Our target was exosome complex component CSL4 homolog (exos-1), from Caenorhabditis elegans.

Target sequence: MLAETLVAPGDKVLDAIGEYRMGKGLYEANRRIFASVAGFVNVYGFRDKSDNLVQVIEVRRSEDQLDNELLPFHGAIVTAKVMAVGLRFAKCDIISIGDKVYKKRFSALLPKKKLRPLEPELSEPFKNFVRPNDYILAKVCEDAEIKDKFVLSIAEDELGVVLCRGRFGEPMQKVDWNTVVSTRTGKTEPRKMAKVPQKCTLPTQSVA

Starting antibody Fv, with heavy chain (HC) and light chain (LC) each numbered sequentially: VH: EVQLVQSGAEVKKPGESLKISCKASGYSFTSYMIGWVRQMPGKGLEWMGMIWPGDSDTNYAGKFKDQVTISADKSISTAYLQWSSLKASDTAMYYCARFYEEYYSYFDYWGQGTLVTVSS VL: DIQMTQSPSSLSASVGDRVTITCRASQDISSYLNWYQQKPGKAPKLLIYAASSLQSGVPSRFSGSGSGTDFTFTISSLQPEDIATYYCQQQYETPYTFGQGTKVEIK

Every structure and every shift in binding came from prediction, and none was measured.

## Step 1: LC Y32H

We began in CDR-L1, where LC Y32 rested against M83 and A84 on a strand of the target. The mutation replaced it with histidine. In the prediction, variant LC Y32H behaved as a severely compromised binder, so the starting design remained the running best.

The variant could not be placed on the target with confidence, which left no new contacts to read. Histidine is smaller and more polar than tyrosine, and it probably made a poorer cover for this nonpolar patch.

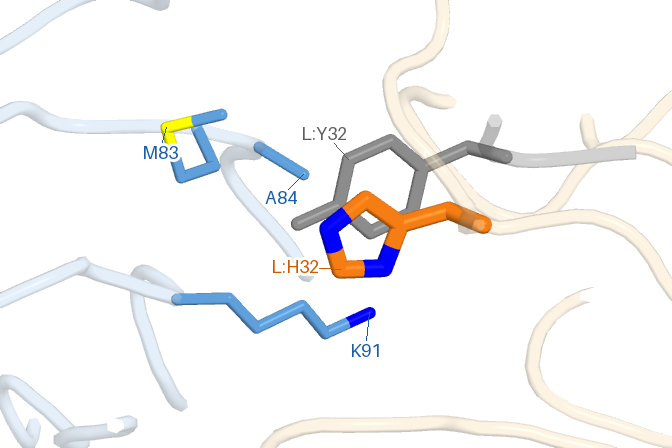
LC Y32H is shown near target M83, A84 and K91, with the old side chain in gray, the new one in orange and the target's residues in blue. In every panel, a dashed line is a polar contact in that particular model; the description keeps to bonds found in a majority of the models.

## Step 2: HC E102V

Over in CDR-H3, HC E102 used its backbone to hydrogen-bond with target K91, and here it became valine. Now, when it came to HC E102V, predicted binding to the target got much worse, and the glutamate stayed.

No reliable binding mode emerged. You might think a backbone contact would survive any side chain, but valine branches right beside the main chain and restricts its shape. It may have distorted the loop, or put a greasy group where a polar one fitted better.

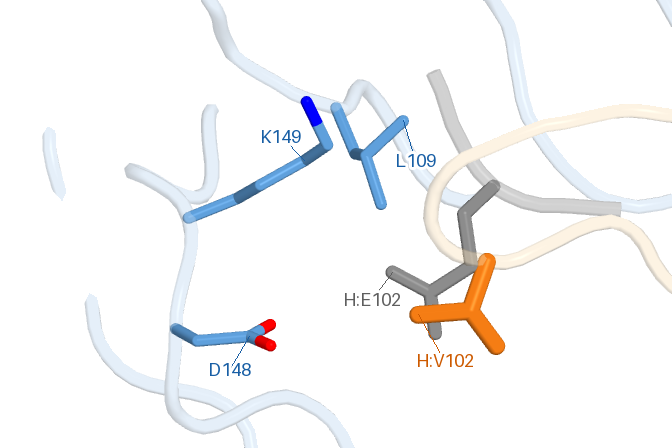
HC E102V is shown with target L109, D148 and K149.

## Step 3: LC Y96V

LC Y96, in CDR-L3, only grazed target V85, G86 and L87. It too was changed to valine. LC Y96V within the binding region strongly disfavored modelled binding, and we kept the starting design.

The placement of the antibody became uncertain, and such faint original contacts hardly explained so large a loss. This position commonly lies where the two antibody chains meet, so the ring may have been propping up the neighboring loops.

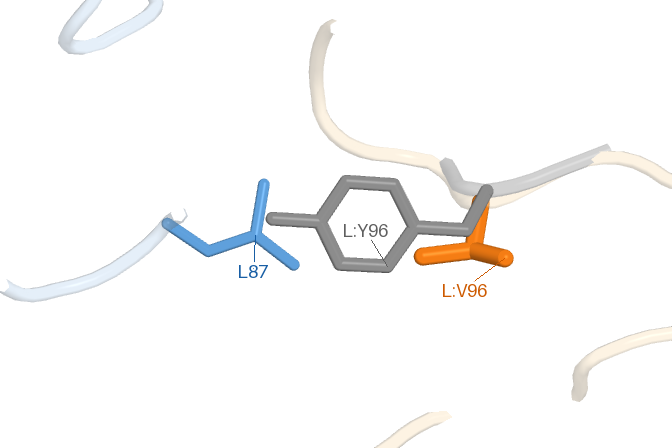
LC Y96V is shown with target L87, the old binder laid onto the new pose.

## Step 4: HC E101Q

HC E101, in CDR-H3, lay against target G86, L87, R88, F89 and K91. It hydrogen-bonded to the backbone of L87 and R88 and formed a salt bridge with K91. Glutamine kept its size while removing its charge. Once the HC E101Q variant was considered, binding was expected to decrease sharply relative to the running best, and the mutation was dropped.

There was no trustworthy complex to inspect. A carboxylate can accept hydrogen bonds on both oxygens while pairing with a lysine, and a neutral amide probably could not do all those jobs.

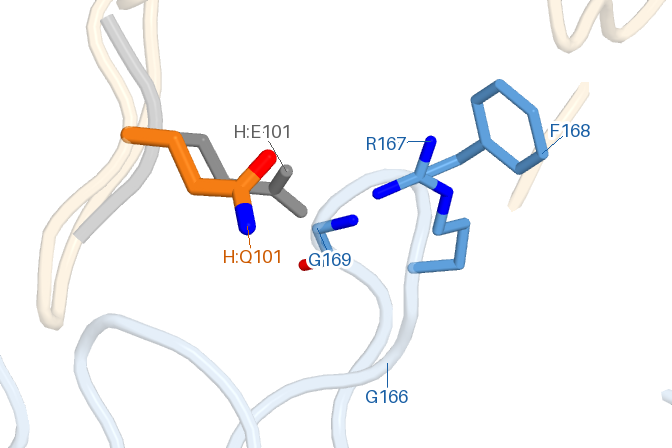
HC E101Q is shown with target G166, R167, F168 and G169, the old binder laid onto the new pose.

## Step 5: HC M33I

Next came CDR-H1, where HC M33 leaned on L87 and R88 in a target loop. It was exchanged for isoleucine. After HC M33I, the binder was predicted to hold on to the target far more tightly than the running best did, and this variant took over.

Isoleucine touched the same residues, and the differences appeared elsewhere. LC E93 met target P132 and LC Y96 gained a hydrogen bond to the backbone of target V85, while HC N59 and LC T94 let go of target L87. The shorter, stiffer side chain may have let the whole antibody seat itself better.

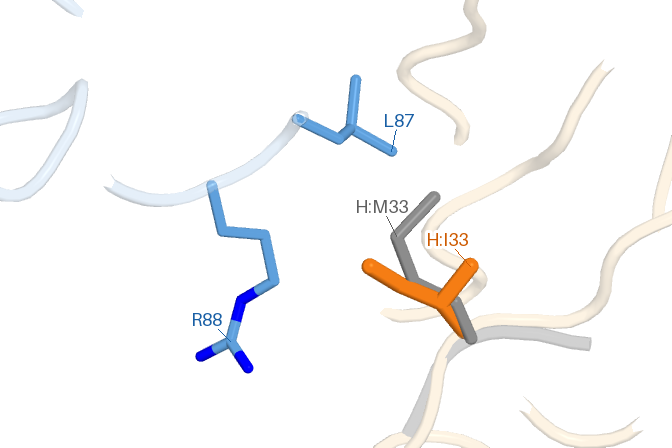
HC M33I is shown with target L87 and R88.

## Step 6: LC Q91F

With HC I33 in place, we turned to LC Q91 in CDR-L3, which just brushed target A84, and saw it changed to phenylalanine. LC Q91F made computed binding much weaker, so it was not carried forward.

The ring still made only glancing contact with A84, but the surroundings of target K91 changed. That lysine now touched LC Y32 and lost both its packing with HC E101 and its hydrogen bond to the HC E102 backbone. LC E93 also left target P132. The added bulk seemed to disturb the lysine's site while offering little in return.

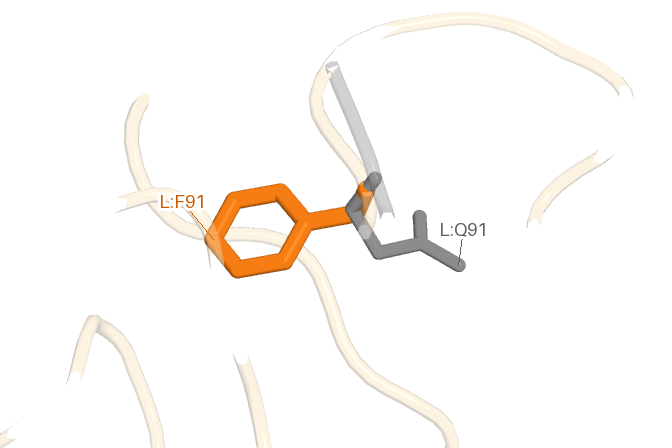
LC Q91F is shown, with no target residue close enough to be drawn.

## Step 7: LC Q91E

The same glutamine, with its light touch on target A84, then became glutamate. Variant LC Q91E behaved in the prediction as a binder equivalent to the running best, which kept its place.

The new carboxylate formed a salt bridge with target K91, but HC E101 lost its own bridge to that lysine. LC E93 also gave up a salt bridge with target R131 and its contact with P132. It looked like a trade, in which the lysine changed partners for no net gain.

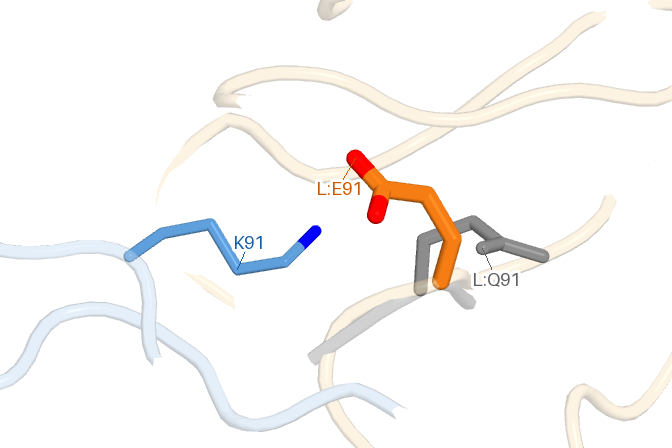
LC Q91E is shown with target K91.

## Step 8: HC E101Q

HC E101Q came up again, now alongside HC I33. The glutamate still spanned target G86 to F89 and paired with K91, and its hydrogen bonds also reached the F89 backbone. When it came to this version of HC E101Q, predicted binding got far worse, and the running best stood.

Once more the complex could not be modelled confidently. Whatever the isoleucine had added, it apparently could not make up for the missing carboxylate.

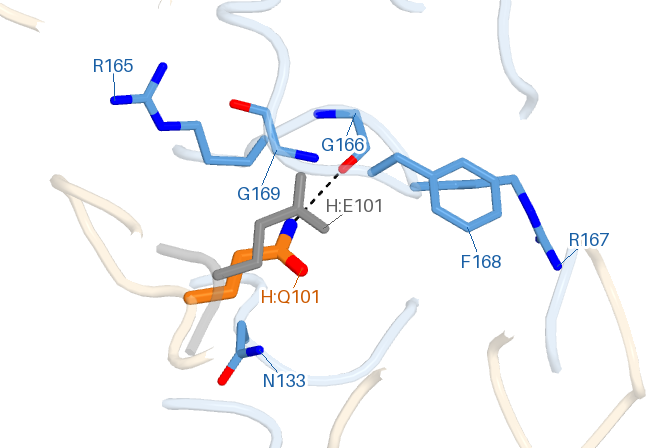
HC E101Q is shown with target N133 and R165 through G169, the old binder laid onto the new pose.

## Step 9: LC Y92I

Back in CDR-L3, LC Y92 sat against target P132, hydrogen-bonded to N133 and shared a backbone-to-backbone hydrogen bond with V85. Isoleucine took its place. LC Y92I within the binding region favored predicted binding to the target, giving us a new running best.

Isoleucine kept the V85 bond and the P132 contact, lost the N133 bond and added packing against target A84. Elsewhere, HC D57 reached target L122, and the LC T94 backbone lost a hydrogen bond to target K127. A snugger nonpolar fit was probably worth more here than the tyrosine's polar contact.

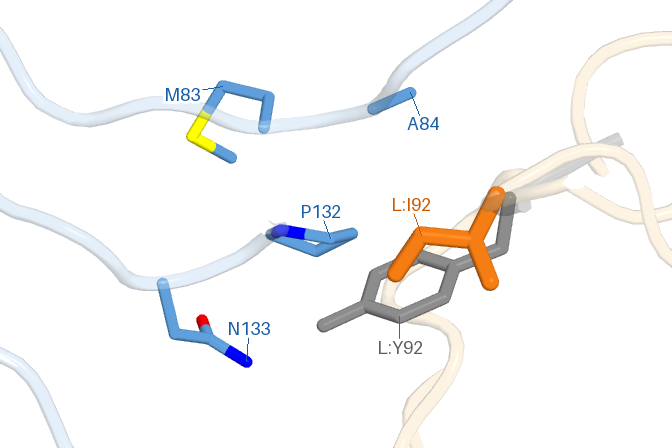
LC Y92I is shown with target M83, A84, P132 and N133.

## Step 10: HC M50F and LC Y96L

Here two mutations arrived together. HC M50, which touched target L87 from CDR-H2, became phenylalanine, and LC Y96, hydrogen-bonded to the target V85 backbone, became leucine. Once this double variant was considered, binding was expected to decrease greatly relative to the running best. Neither mutation was kept.

The antibody adopted a different pose, with HC F50 still on L87 and LC L96 making no consistent target contact. We could not divide the blame, although the result with LC Y96V made the missing tyrosine a reasonable suspect.

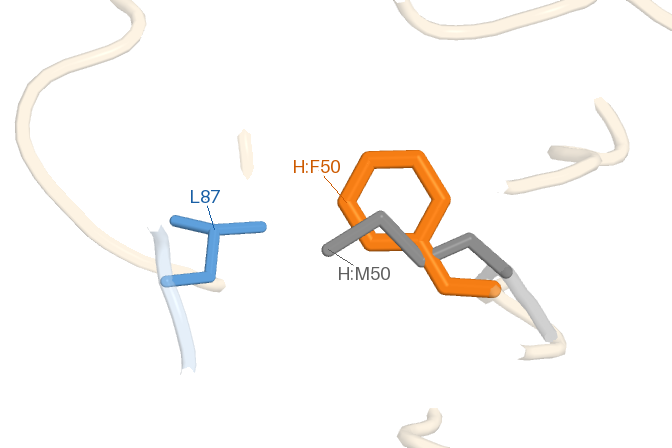
HC M50F is shown with target L87, the old binder laid onto the new pose.

## Step 11: LC I92F

LC I92 lay against target A84 and P132, its backbone bonded to that of V85, and it was now swapped for phenylalanine. After LC I92F, the modelled binder held on about as tightly as the running best did, so isoleucine remained.

Phenylalanine preserved the V85 bond and the P132 contact but missed A84, and LC Y96 lost its own bond to V85. So touching A84 could not be the whole story. What isoleucine and phenylalanine shared, and tyrosine lacked, was a wholly nonpolar side chain, which may have been what counted.

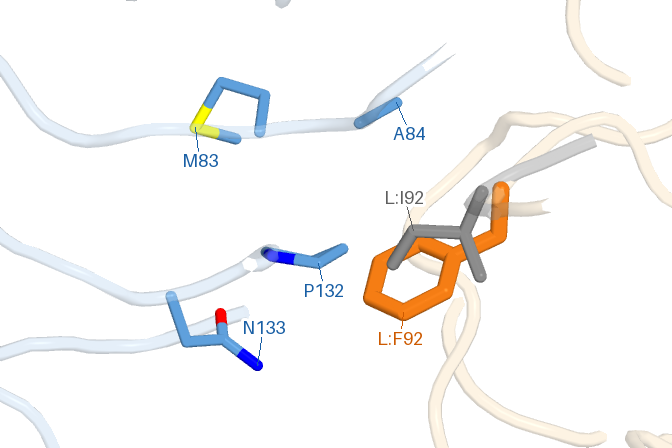
LC I92F is shown with target M83, A84, P132 and N133.

## Step 12: HC D57Y

In CDR-H2, HC D57 formed a salt bridge with target K112 and touched L122. The mutation put a tyrosine there. HC D57Y made predicted binding essentially no different, and the aspartate was retained.

In place of the salt bridge, the ring spread over target L87, L122 and S123. HC N59 replaced HC M50 against L87, HC Y103 met target K149, and LC T94 regained its bond to target K127, while HC E101 lost its bond to the target F89 backbone. The gains and losses presumably cancelled.

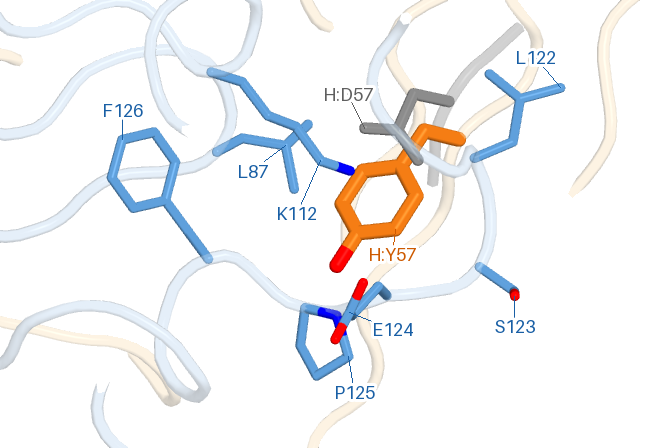
HC D57Y is shown with target L87, K112 and L122 through F126.

## Step 13: HC W52Y and HC E102N

HC W52, in CDR-H2, rested on target R88 and became tyrosine. At the same time HC E102 became asparagine. Besides its backbone bond to target K91, that glutamate by now touched target L109 and K149, forming a salt bridge with the latter. The double variant behaved as a slightly improved binder in the prediction and became the running best.

HC Y52 stayed against R88 and added a hydrogen bond to it, while HC N102 kept only the backbone bond. HC D57 also reached target L87, and HC Y103 reached target K149. Neither mutation could be credited alone, but the charge at HC 102 appeared dispensable in this setting. That suggested valine's earlier trouble lay in its shape or greasiness.

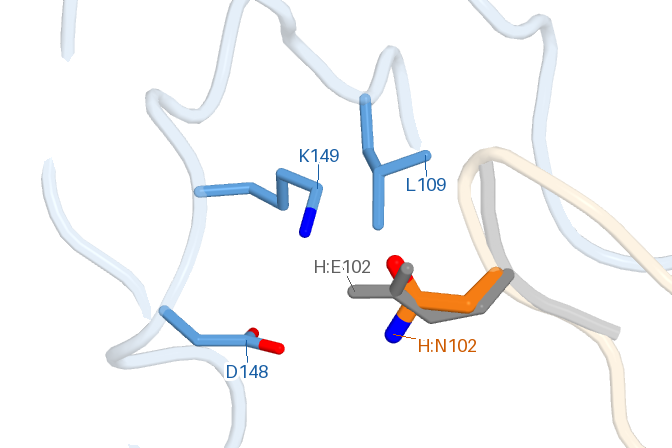
HC E102N is shown with target L109, D148 and K149.

## Step 14: HC E101Y

HC E101, still gripping the target backbone from L87 to F89 and paired with K91, was changed to tyrosine. Now, when it came to HC E101Y, computed binding got much worse, and the running best was unchanged.

No convincing pose was found. A large neutral ring could not supply the salt bridge and probably could not reproduce the backbone hydrogen bonds. As with glutamine, the likeliest cause was the loss of the carboxylate.

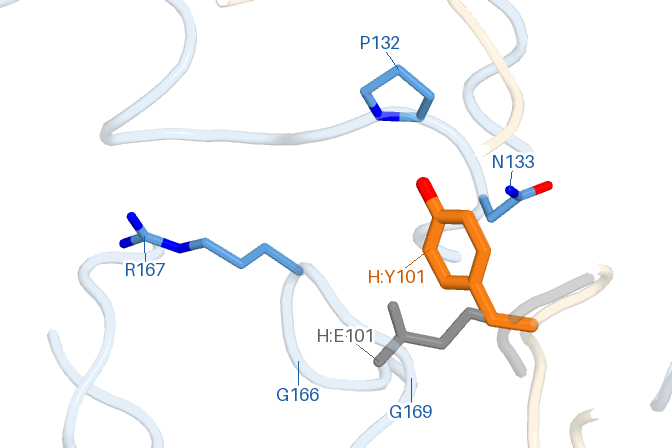
HC E101Y is shown with target P132, N133, G166, R167 and G169, the old binder laid onto the new pose.

## What the predictions favored

The best design overall carried HC M33I, HC W52Y, HC E102N and LC Y92I. It was predicted to bind far better than the start, with a confidently modelled interface.

Its sequence was: VH: EVQLVQSGAEVKKPGESLKISCKASGYSFTSYIIGWVRQMPGKGLEWMGMIYPGDSDTNYAGKFKDQVTISADKSISTAYLQWSSLKASDTAMYYCARFYENYYSYFDYWGQGTLVTVSS VL: DIQMTQSPSSLSASVGDRVTITCRASQDISSYLNWYQQKPGKAPKLLIYAASSLQSGVPSRFSGSGSGTDFTFTISSLQPEDIATYYCQQQIETPYTFGQGTKVEIK

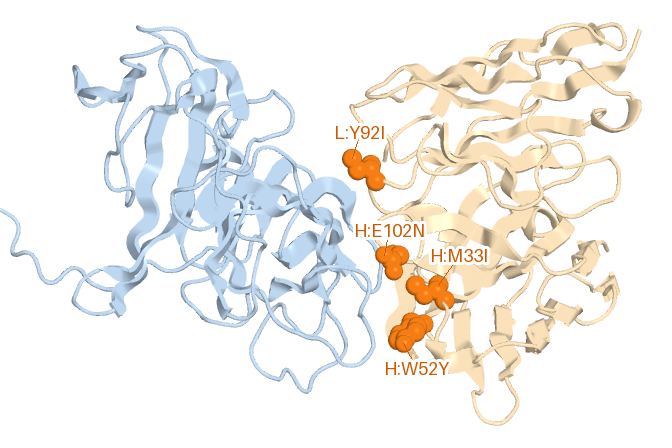
The whole final complex is shown with the target in pale blue, the binder in pale orange and the side chains that differ from the start as orange spheres.

So what did this target want? Above all, the predictions favored glutamate at HC 101, holding the target's L87 to F89 backbone and pairing with K91. HC N102, Y103 and S105 gathered around that same lysine, and HC Y103 also bonded to target D93.

Against target L87 and R88, they favored compact, nonpolar isoleucine at HC 33, with an aromatic ring at HC 52 also covering R88. On the light chain they favored tyrosine at LC 32 over target M83 and A84, tyrosine at LC 96, perhaps as structural support, and a nonpolar residue at LC 92 beside target P132. HC 57 was more forgiving, accepting either aspartate or tyrosine.

The things to avoid, by these predictions, were a neutral residue at HC 101, valine at HC 102, histidine at LC 32, a bulky ring at LC 91 and a smaller aliphatic side chain at LC 96.